Q: The target is bacterial darcynin: MSEPAPSQNITVFMLIKTTPAWLALPPKARFAFFDAHVRPLLAARPQVRLRYFDAEFYTARCTDVMMWETSDQSAYRAIVEELRETLFWDHYFQIVEIVPAVEDAYADHYDQDRIA

The starting nanobody, numbered sequentially rather than by an antibody scheme, is: QVQLVESGGGLVQPGGSLRLSCAASGIDLGNSVPGWYRQAPGKQRELVARSITETRTNYADSVKGRFTISRDNDKSTVYLQMNSLKPEDTAVYYCNIKGLPIDTGEWTDSWGQGTQVTVSS

The predicted pose of the binder on its target:
């Protein structure tokens, strides 16, 4: 009864905030960092999708929100392990919060229309 | 131009210690991820230790508790302290730095020429 269901879709909202180390980089180096050290991790695991949102206009809590979507949680965890091996994790970006969620699980349980 | 020069290798008896140094010129070590790799004859090159930041490090299971990576960003130097050496540690040790050169905005993956470590009785 306690084993998780396999192949469940999950959405993970990762709230991050730029650090002074990131802001001290020239803009070309910032874009090049993503191309060299982040984008290849996504390319290696296309079953994990990322949407990237600017948040600094609306809150001081974080500067960006990364929305990860996958039915393969082990692939998501592998990307995170590799990100933690780069300067992304807790050097250029503070990891403010990670919020996992399942889309419309309540509506699905009761076989009702989704809210949106 | 990025240059990495390793030193400190040599012949040592089992149980002994060595300290490897990697002098890195042309790179901003504070914006870099230095590491040590090794390659024994007939084997693939393997990660030994990585200094992701000054406080976050990663080690191969085979060397945990025996080897310590450290760095001095002001001297642009990366170290590997190797204690309790075993014959299995015999290999060519390579300095690797993934980082930002002082004179460009393009991230690089730079390697030294290697230094031999031999552990035998």
């Amino acid at each position: 009864m306690s084993e998780p269901a396999p192949s469940q879709n999950i959405t993970v909202f990762m709230l991050i905030k730029t650090t002074p180390a990131w802001l001290a980089l020239p803009p070309k180096a910032r874009f090049a960092f993503f191309d060299a050290h982040v984008r290849p991790l996504l390319a290696a695991r296309p079953q994990v999708r990322l949407r990237y949102f600017d948040a600094e206009f609306y809150t001081a809590r974080c500067t960006d929100v990364m929305m990860w979507e996958t039915s393969d949680q082990s692939a998501y965890r592998a990307i995170v392990e590799e990100l933690r091996e780069t300067l992304f994790w807790d050097h250029y970006f503070q990891i403010v919060e990670i919020v996992p969620a399942v889309e419309d699980a309540y509506a699905d349980h009761y076989d009702q229309d989704r809210i949106a | 131009q990025v240059q990495l020069v390793e030193s400190g290798g040599g012949l040592v008896q089992p149980g002994g210690s060595l300290r490897l140094s990697c002098a890195a010129s042309g790179i901003d070590l504070g914006n870099s991820v230095p590491g040590w790799y090794r390659q024994a004859p007939g084997k693939q090159r393997e990660l030994v230790a990585r200094s992701i930041t000054e406080t976050r490090t990663n080690y191969a299971d085979s060397v945990k508790g025996r080897f310590t990576i450290s760095r001095d960003n002001d001297k642009s130097t990366v170290y590997l302290q190797m204690n309790s050496l075993k014959p299995e540690d015999t290999a060519v040790y390579y300095c690797n730095i993934k980082g930002l050169p002082i004179d460009t905005g393009e991230w690089t993956d730079s390697w030294g020429q290697g230094t031999q470590v031999t552990v035998s009785s």

A: Every structure and outcome here comes from comparing computed models of the complex, not from measurement.

Q: Would the Pro34Val, Asn58Lys, Gly105Leu mutant be a stronger or a weaker candidate for binding the target?

A: Stronger, the prediction suggests, so it becomes the working design. In CDR2, Lys58 turns a hydrogen bond with the target's Glu85 into a salt bridge. In CDR3, Leu105 rests against target Lys28, which glycine only grazed. Position 34 makes no lasting contact either way. Charge pairing and added nonpolar surface may both help, but their effects can't be separated.

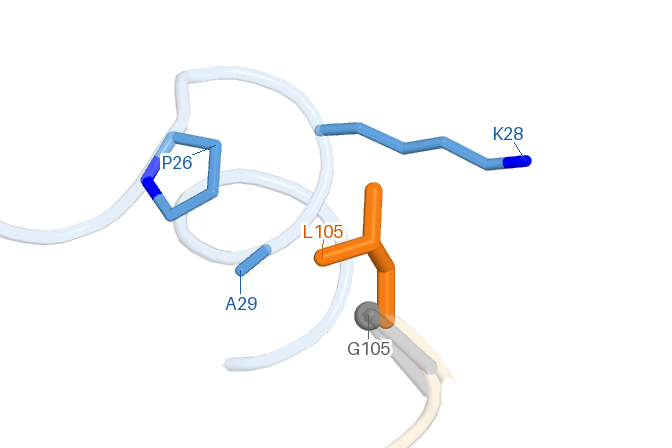
Gly105Leu near target Pro26, Lys28 and Ala29, with the old side chain in gray, the new in orange and target residues in blue. Throughout, dashed lines are the polar contacts of just the one model drawn; the text counts only contacts that most of the models share.

Q: Is Ser32Leu with Val33Thr and Leu100Phe something I'd regret ordering?

A: Probably; predicted binding gets far worse, and the working design stands. Val33 sits against the target's Leu87, which Ser32 brushes, while Leu100 skims target Leu25 and Ala29. The mutant can't be placed reliably, so its contacts are unknown. Crowding by the larger side chains is a possible cause, as is threonine's hydroxyl beside a nonpolar patch.

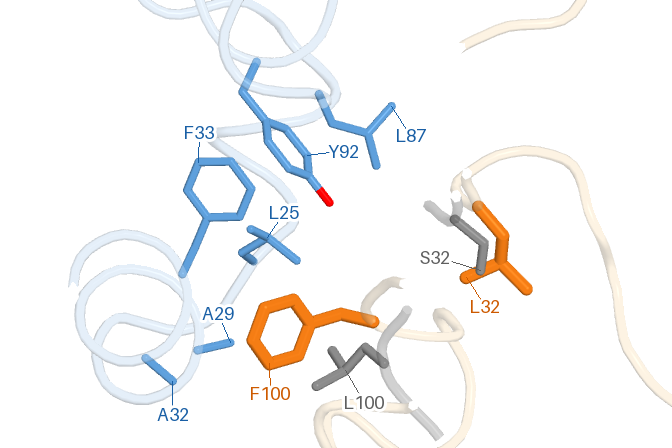
Leu100Phe and Ser32Leu with target Leu25, Ala29, Phe33 and Leu87.

Q: Ser32Asn and Ile52Pro: keep or toss?

A: Toss; modelled binding worsens greatly. Ile52 lies against the target's Glu85, and Ser32 just reaches target Leu87. Proline restricts the backbone and might distort CDR2, but the mutant has no trustworthy binding position from which to judge either edit.

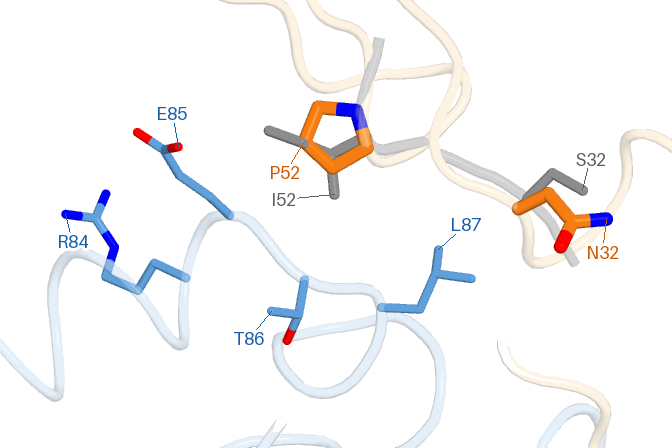
Ile52Pro and Ser32Asn, laid onto the working design's pose, beside target Arg84, Glu85, Thr86 and Leu87.

Q: Would Gly30Ser, Lys98Asn and Glu106Tyr make a stronger or a weaker candidate?

A: Stronger, by prediction, and all three join the working design. Lys98 had no stable partner, whereas Asn98 hydrogen-bonds to the target's His37, perhaps because a shorter polar group meets the ring more easily. Tyr106 adds a light touch on target Ala32. Ser30 retains glycine's backbone hydrogen bond to target His91, although the binder's Asn31 loses its own bond to that histidine.

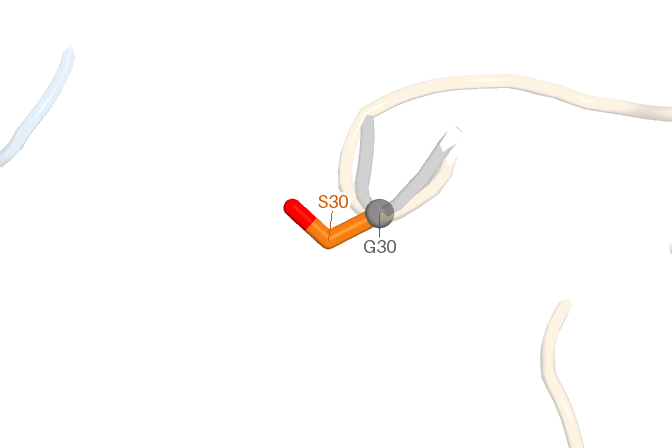
Gly30Ser, with no target residue close enough to be drawn.

Q: Would I regret ordering Asn31Phe, Arg50Ile and Asn98Phe?

A: Probably; binding is expected to fall sharply. The old side chains all have polar partners on the target: Asn31 bonds to Tyr92, Arg50 forms a salt bridge with Glu85, and Asn98 bonds to His37. Nonpolar replacements can't supply those links, a plausible explanation, though the mutant's placement is too uncertain to confirm it.

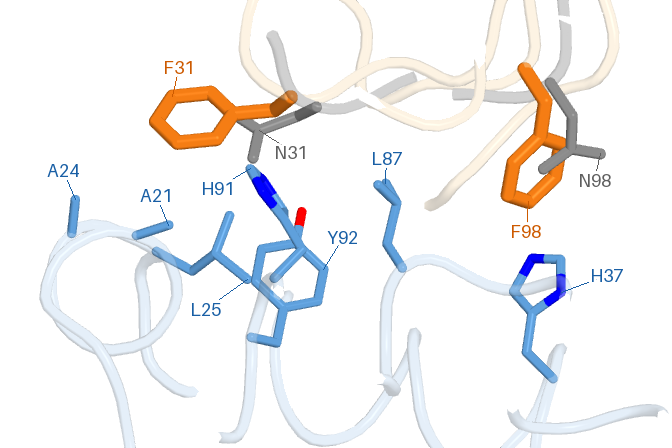
Asn31Phe and Asn98Phe with target His37, Leu87, His91 and Tyr92.

Q: Ile52Leu, Asn98Arg and Leu105Pro: keep or toss?

A: Toss; computed binding is much worse. Arg98 gives up the hydrogen bond to the target's His37, echoing the long, positive lysine that found no partner there. Leu52 still meets target Glu85. Pro105 keeps target Lys28 but trades Pro26 for Ala29, which the binder's Leu100 now also presses against. The lost bond may matter, as may the altered shapes at 52 and 105.

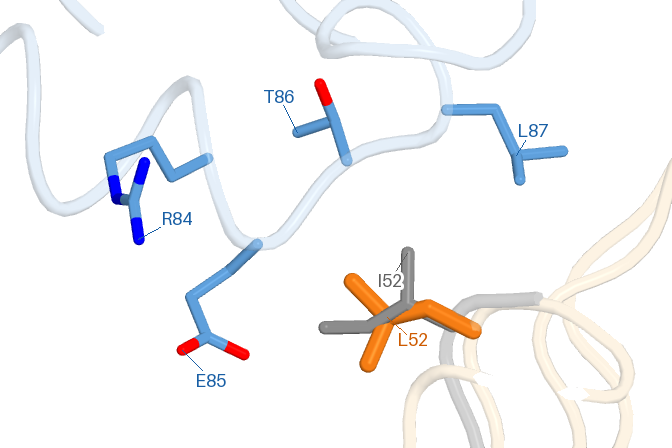
Ile52Leu beside target Arg84, Glu85, Thr86 and Leu87.

Q: Is the Asn98Val, Trp107Phe mutant a stronger or a weaker candidate?

A: Weaker, as modelled, so it is set aside. Valine's side chain can't hydrogen-bond and only brushes the target's His37. Phe107 keeps tryptophan's contacts with target Ala32, Phe33 and His37, but the smaller ring misses Ala36 and Tyr92. The binder's Asn31 regains its bond to target His91. Either edit could account for the decline.

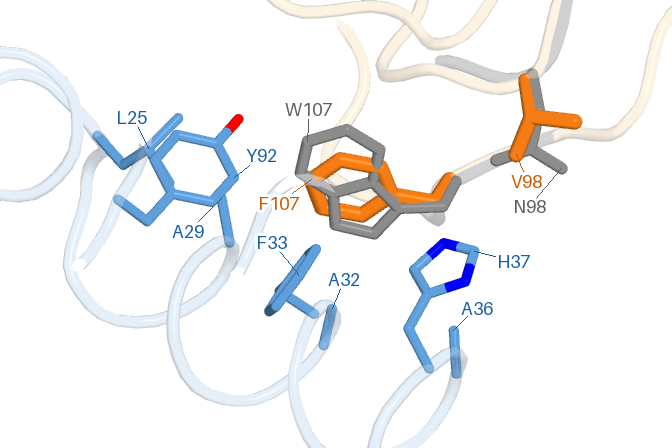
Trp107Phe and Asn98Val among target Ala32, Phe33, Ala36, His37 and Tyr92.

Q: Is Ser30Arg with Ile52Leu and Thr55Asn an order I'd regret?

A: Probably; predicted binding gets worse. Arg30 preserves the backbone bond to the target's His91, Leu52 keeps target Glu85 and adds Thr86, and position 55 has no stable contact before or after. These contacts don't explain the loss.

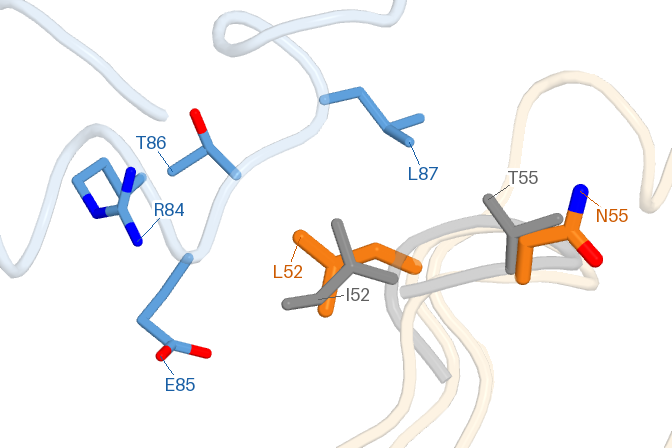
Ile52Leu and Thr55Asn with target Arg84, Glu85, Thr86 and Leu87.

Q: Ser32Asp and Arg56His: keep or toss?

A: Toss; expected binding drops steeply. Arg56 hydrogen-bonds to the backbone of the target's Arg84, and histidine may be too short to do so. Asp32 would put a charge where serine grazes the target's nonpolar Leu87. Both are guesses, since the mutant settles into no dependable arrangement.

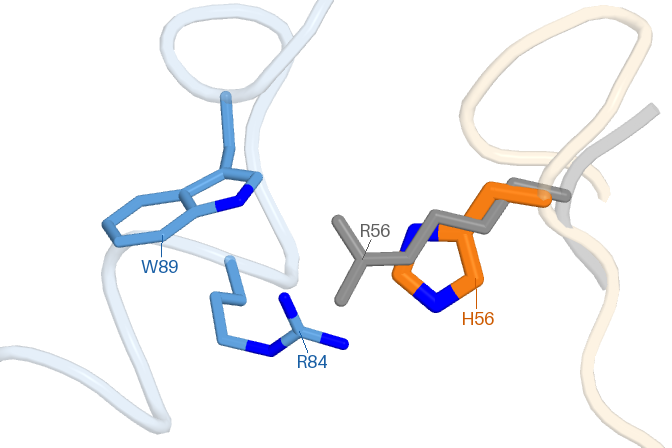
Arg56His near target Arg84 and Trp89.

Q: Would Ile52Lys, Arg56Thr and Lys58His give a stronger or a weaker binder?

A: Far weaker, the prediction says. Lys52 stays against the target's Glu85 and adds hydrogen bonds to the backbone of Arg84, Thr86 and Trp89. However, Thr56 loses arginine's backbone bond, His58 loses the salt bridge to target Glu85, and the binder's Thr53 leaves target His91. The new bonds apparently can't replace the existing CDR2 arrangement.

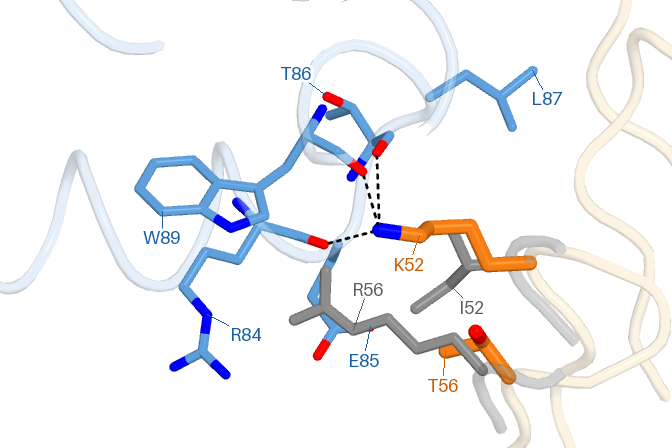
Ile52Lys and Arg56Thr beside target Arg84, Glu85, Thr86 and Trp89.

Q: Would I regret ordering Thr53Ser, Arg56Lys and Leu100Ile?

A: Probably; modelled binding is far worse. Ser53 lacks threonine's methyl group and loses contact with the target's His91. Otherwise contacts grow: Lys56 bonds to the target backbone at Trp89 as well as Arg84, Ile100 sits more firmly on target Ala29, and the binder's Trp107 reaches target Leu87. The loss at 53 is a suspect, but the contacts hardly explain so large a drop.

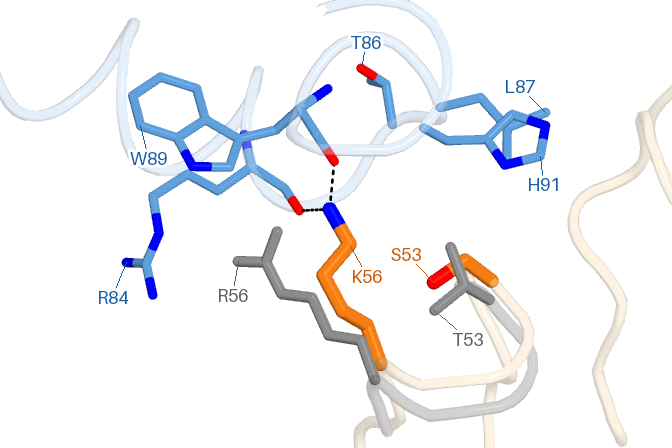
Arg56Lys and Thr53Ser with target Arg84, Trp89 and His91.

Q: Pro101Asp and Trp107Phe: keep or toss?

A: Keep; predicted binding improves, and both enter the working design. Phe107 again holds the target's Ala32, Phe33 and His37 while releasing Ala36 and Tyr92. Position 101 has no lasting contact as either residue, yet nearby the binder's Thr104 gains a backbone hydrogen bond to target Lys28, and Tyr106 settles against target Lys28 and Ala32. Removing proline may let CDR3 fit more closely. The earlier setback with Phe107 may therefore have come from Asn98Val, though neither mutant isolates an edit.

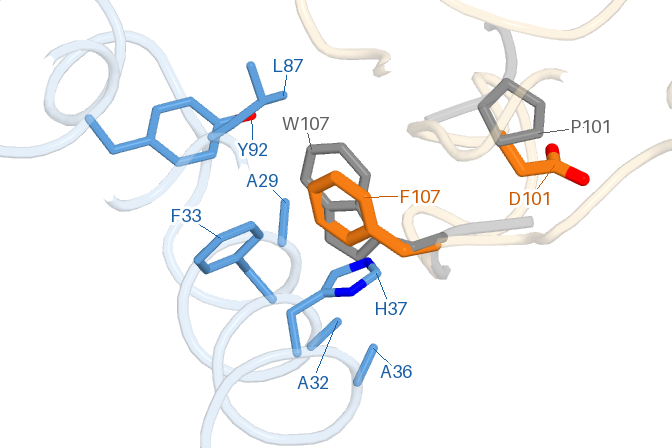
Trp107Phe and Pro101Asp with target Ala32, Phe33, Ala36, His37 and Tyr92.

Q: Would the Asp28Ser, Asn98Asp, Thr108Val mutant be stronger or weaker?

A: Stronger, it seems from the prediction, and it becomes the working design. Asp98 keeps the hydrogen bond to the target's His37, and a carboxylate may be a better acceptor there than an amide. Binder positions 28 and 108 remain without stable contacts, and Tyr106 eases off target Ala32. The contacts show no clear source for the gain.

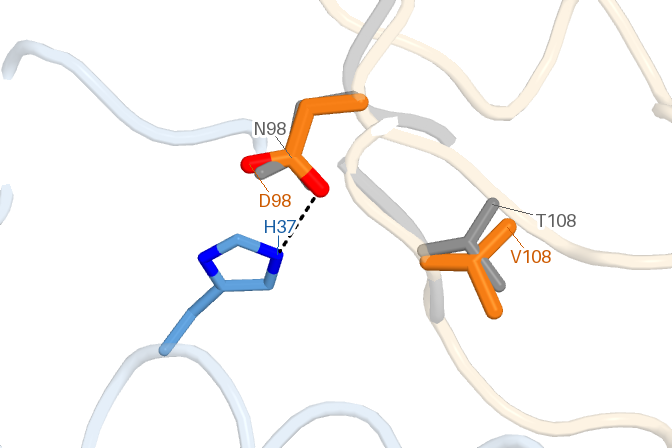
Asn98Asp and Thr108Val with target His37.

Q: Is Leu100Tyr with Phe107Leu something I'd regret ordering?

A: Probably; computed binding gets worse. Tyr100 keeps leucine's contact with the target's Ala29, bonds to its backbone and reaches target Leu25. But Leu107 retains only target Phe33, losing Ala32 and His37, and the binder's Asp98 also lets go of that histidine. The binder's Asn31 shifts its hydrogen bond from target Tyr92 to His91. A flat ring at 107 may cover this helix better than a branched chain.

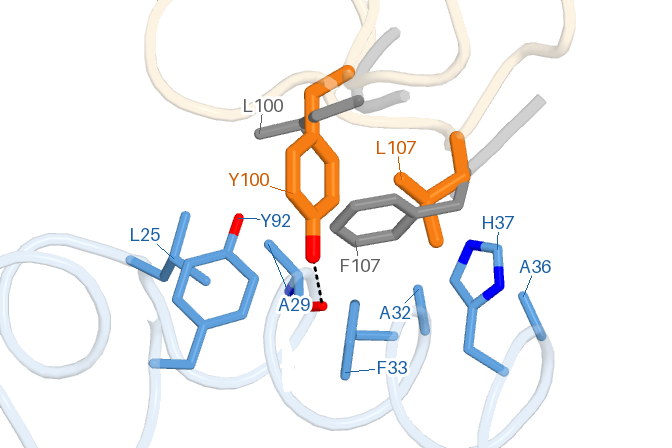
Phe107Leu and Leu100Tyr among target Leu25, Ala29, Ala32, Phe33 and His37.

Q: Ile52Pro, Leu100Gln and Tyr106Pro: keep or toss?

A: Toss; binding is predicted to be much worse. Pro52 still meets the target's Glu85, but Gln100 only skims the area around target Ala29, and Pro106 loses target Lys28. Unedited binder residues suffer too: Thr53 leaves target His91, and Phe107 leaves target Ala32 and His37. That spread suggests the prolines reshape both loops.

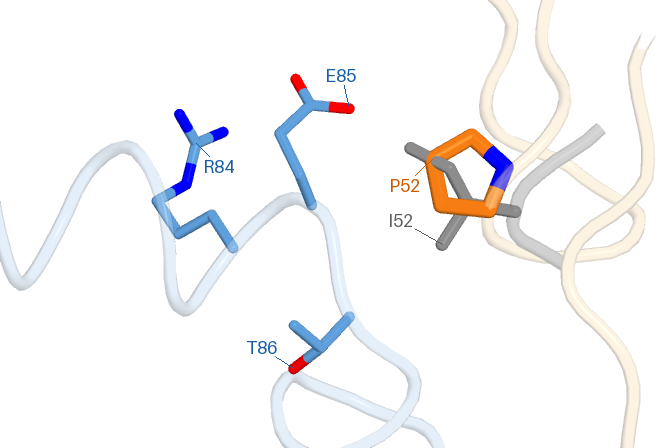
Ile52Pro beside target Arg84, Glu85 and Thr86.

Q: Would Ser32Val, Asp98Tyr and Leu105Phe make a stronger or a weaker candidate?

A: Far weaker, as computed. Tyr98 leans on the target's His37 without aspartate's hydrogen bond. Phe105 keeps target Pro26 but exchanges Lys28 for Ala29, and Val32, like serine, just grazes target Leu87. The binder's Asn31 gains a bond to target His91. The missing bond at 98 fits earlier declines, but so does enlarging Ser32.

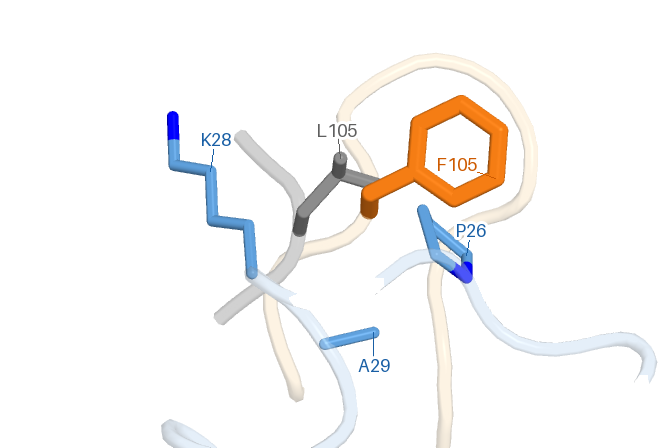
Leu105Phe near target Pro26, Lys28 and Ala29.

Q: Would I regret ordering Arg50Lys, Arg56Pro and Phe107Gln?

A: Probably; expected binding is far worse. Lys50 preserves the salt bridge to the target's Glu85, but Pro56 can't donate a hydrogen bond to the backbone of target Arg84. Gln107 trades target Ala32 for Ala36 and bonds to His37, while the binder's Asp98 loses its bond there. The binder's Thr53 and Leu100 also slip from target His91 and Ala29, respectively, suggesting a broadly loosened interface.

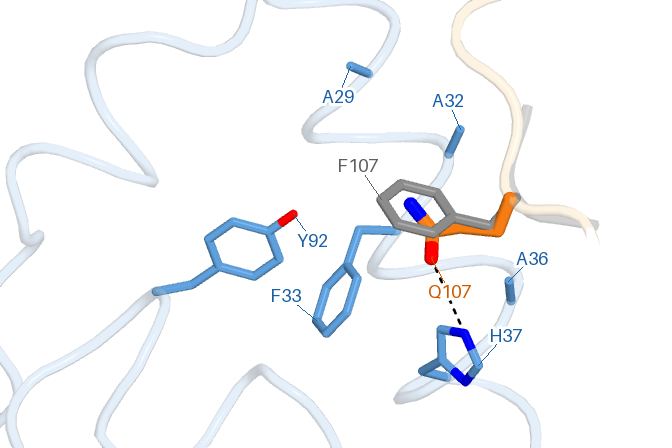
Phe107Gln among target Ala32, Phe33, Ala36 and His37.

Q: Asn31Gly, Ile52Leu and Thr104Ile: keep or toss?

A: Toss; modelled binding worsens greatly. Gly31 has no side chain to hydrogen-bond with the target's Tyr92, and the binder's Asp98 loses its bond to target His37. Ile104 keeps the backbone bond to target Lys28, and Leu52 stays on target Glu85. The lost bonds are plausible causes, though every mutant carrying Leu52 fares worse, so its shape may also count.

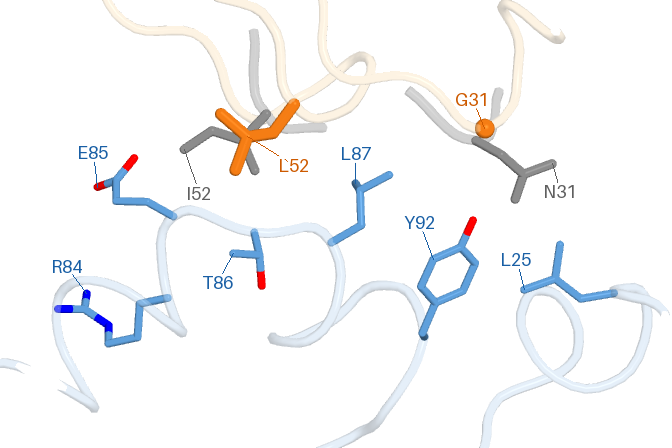
Ile52Leu and Asn31Gly with target Glu85, Leu87 and Tyr92.

Q: Which design comes out best overall?

A: The working design carrying Asp28Ser, Gly30Ser, Pro34Val, Asn58Lys, Lys98Asp (by way of asparagine), Pro101Asp, Gly105Leu, Glu106Tyr, Trp107Phe and Thr108Val. It is predicted to bind far better than the starting nanobody, with a confidently modelled interface.

Its sequence is: QVQLVESGGGLVQPGGSLRLSCAASGISLSNSVVGWYRQAPGKQRELVARSITETRTKYADSVKGRFTISRDNDKSTVYLQMNSLKPEDTAVYYCNIDGLDIDTLYFVDSWGQGTQVTVSS

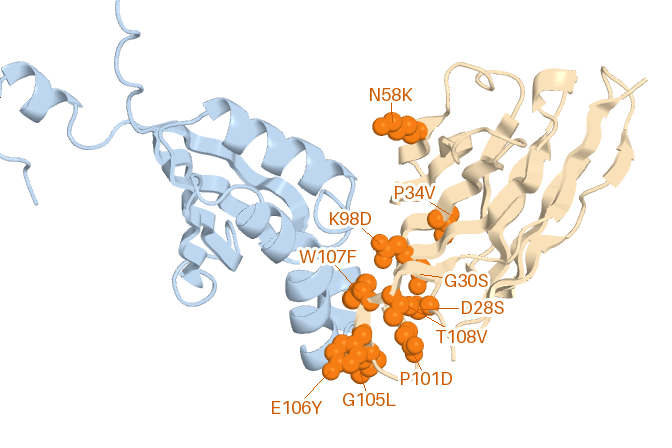
The whole final complex, with the target pale blue, the binder pale orange and side chains that differ from the start as orange spheres.

Q: What does this target want from a binder?

A: The predictions favor a grip on two regions, though the edits come in groups and each position's role is an inference. Along the target's stretch from Arg84 to Tyr92, they favor positive side chains at binder positions 50 and 58 to pair with Glu85, with Ile52 lying against it. Binder Arg56 reaches the target backbone, Thr53 and the backbone of Ser30 meet target His91, Asn31 bonds to target Tyr92, and Val33 covers target Leu87.

Along the target's stretch from Pro26 to His37, they favor a short hydrogen-bonding residue at binder position 98, aspartate or asparagine, and an aromatic ring at 107 over target Ala32, Phe33 and His37. Binder Leu100, Leu105 and Tyr106 supply nonpolar surface around target Pro26, Lys28 and Ala29, while the backbone at 104 bonds to that lysine.

The predictions disfavor mutants that enlarge the binder's Ser32, replace Ile52 or Arg56 even conservatively, strip the polar side chain from 31, put bulky or nonpolar residues at 98, or bring proline into contacting loop positions. Extra contacts alone are a poor guide, since several mutants gain them and are still predicted to bind worse.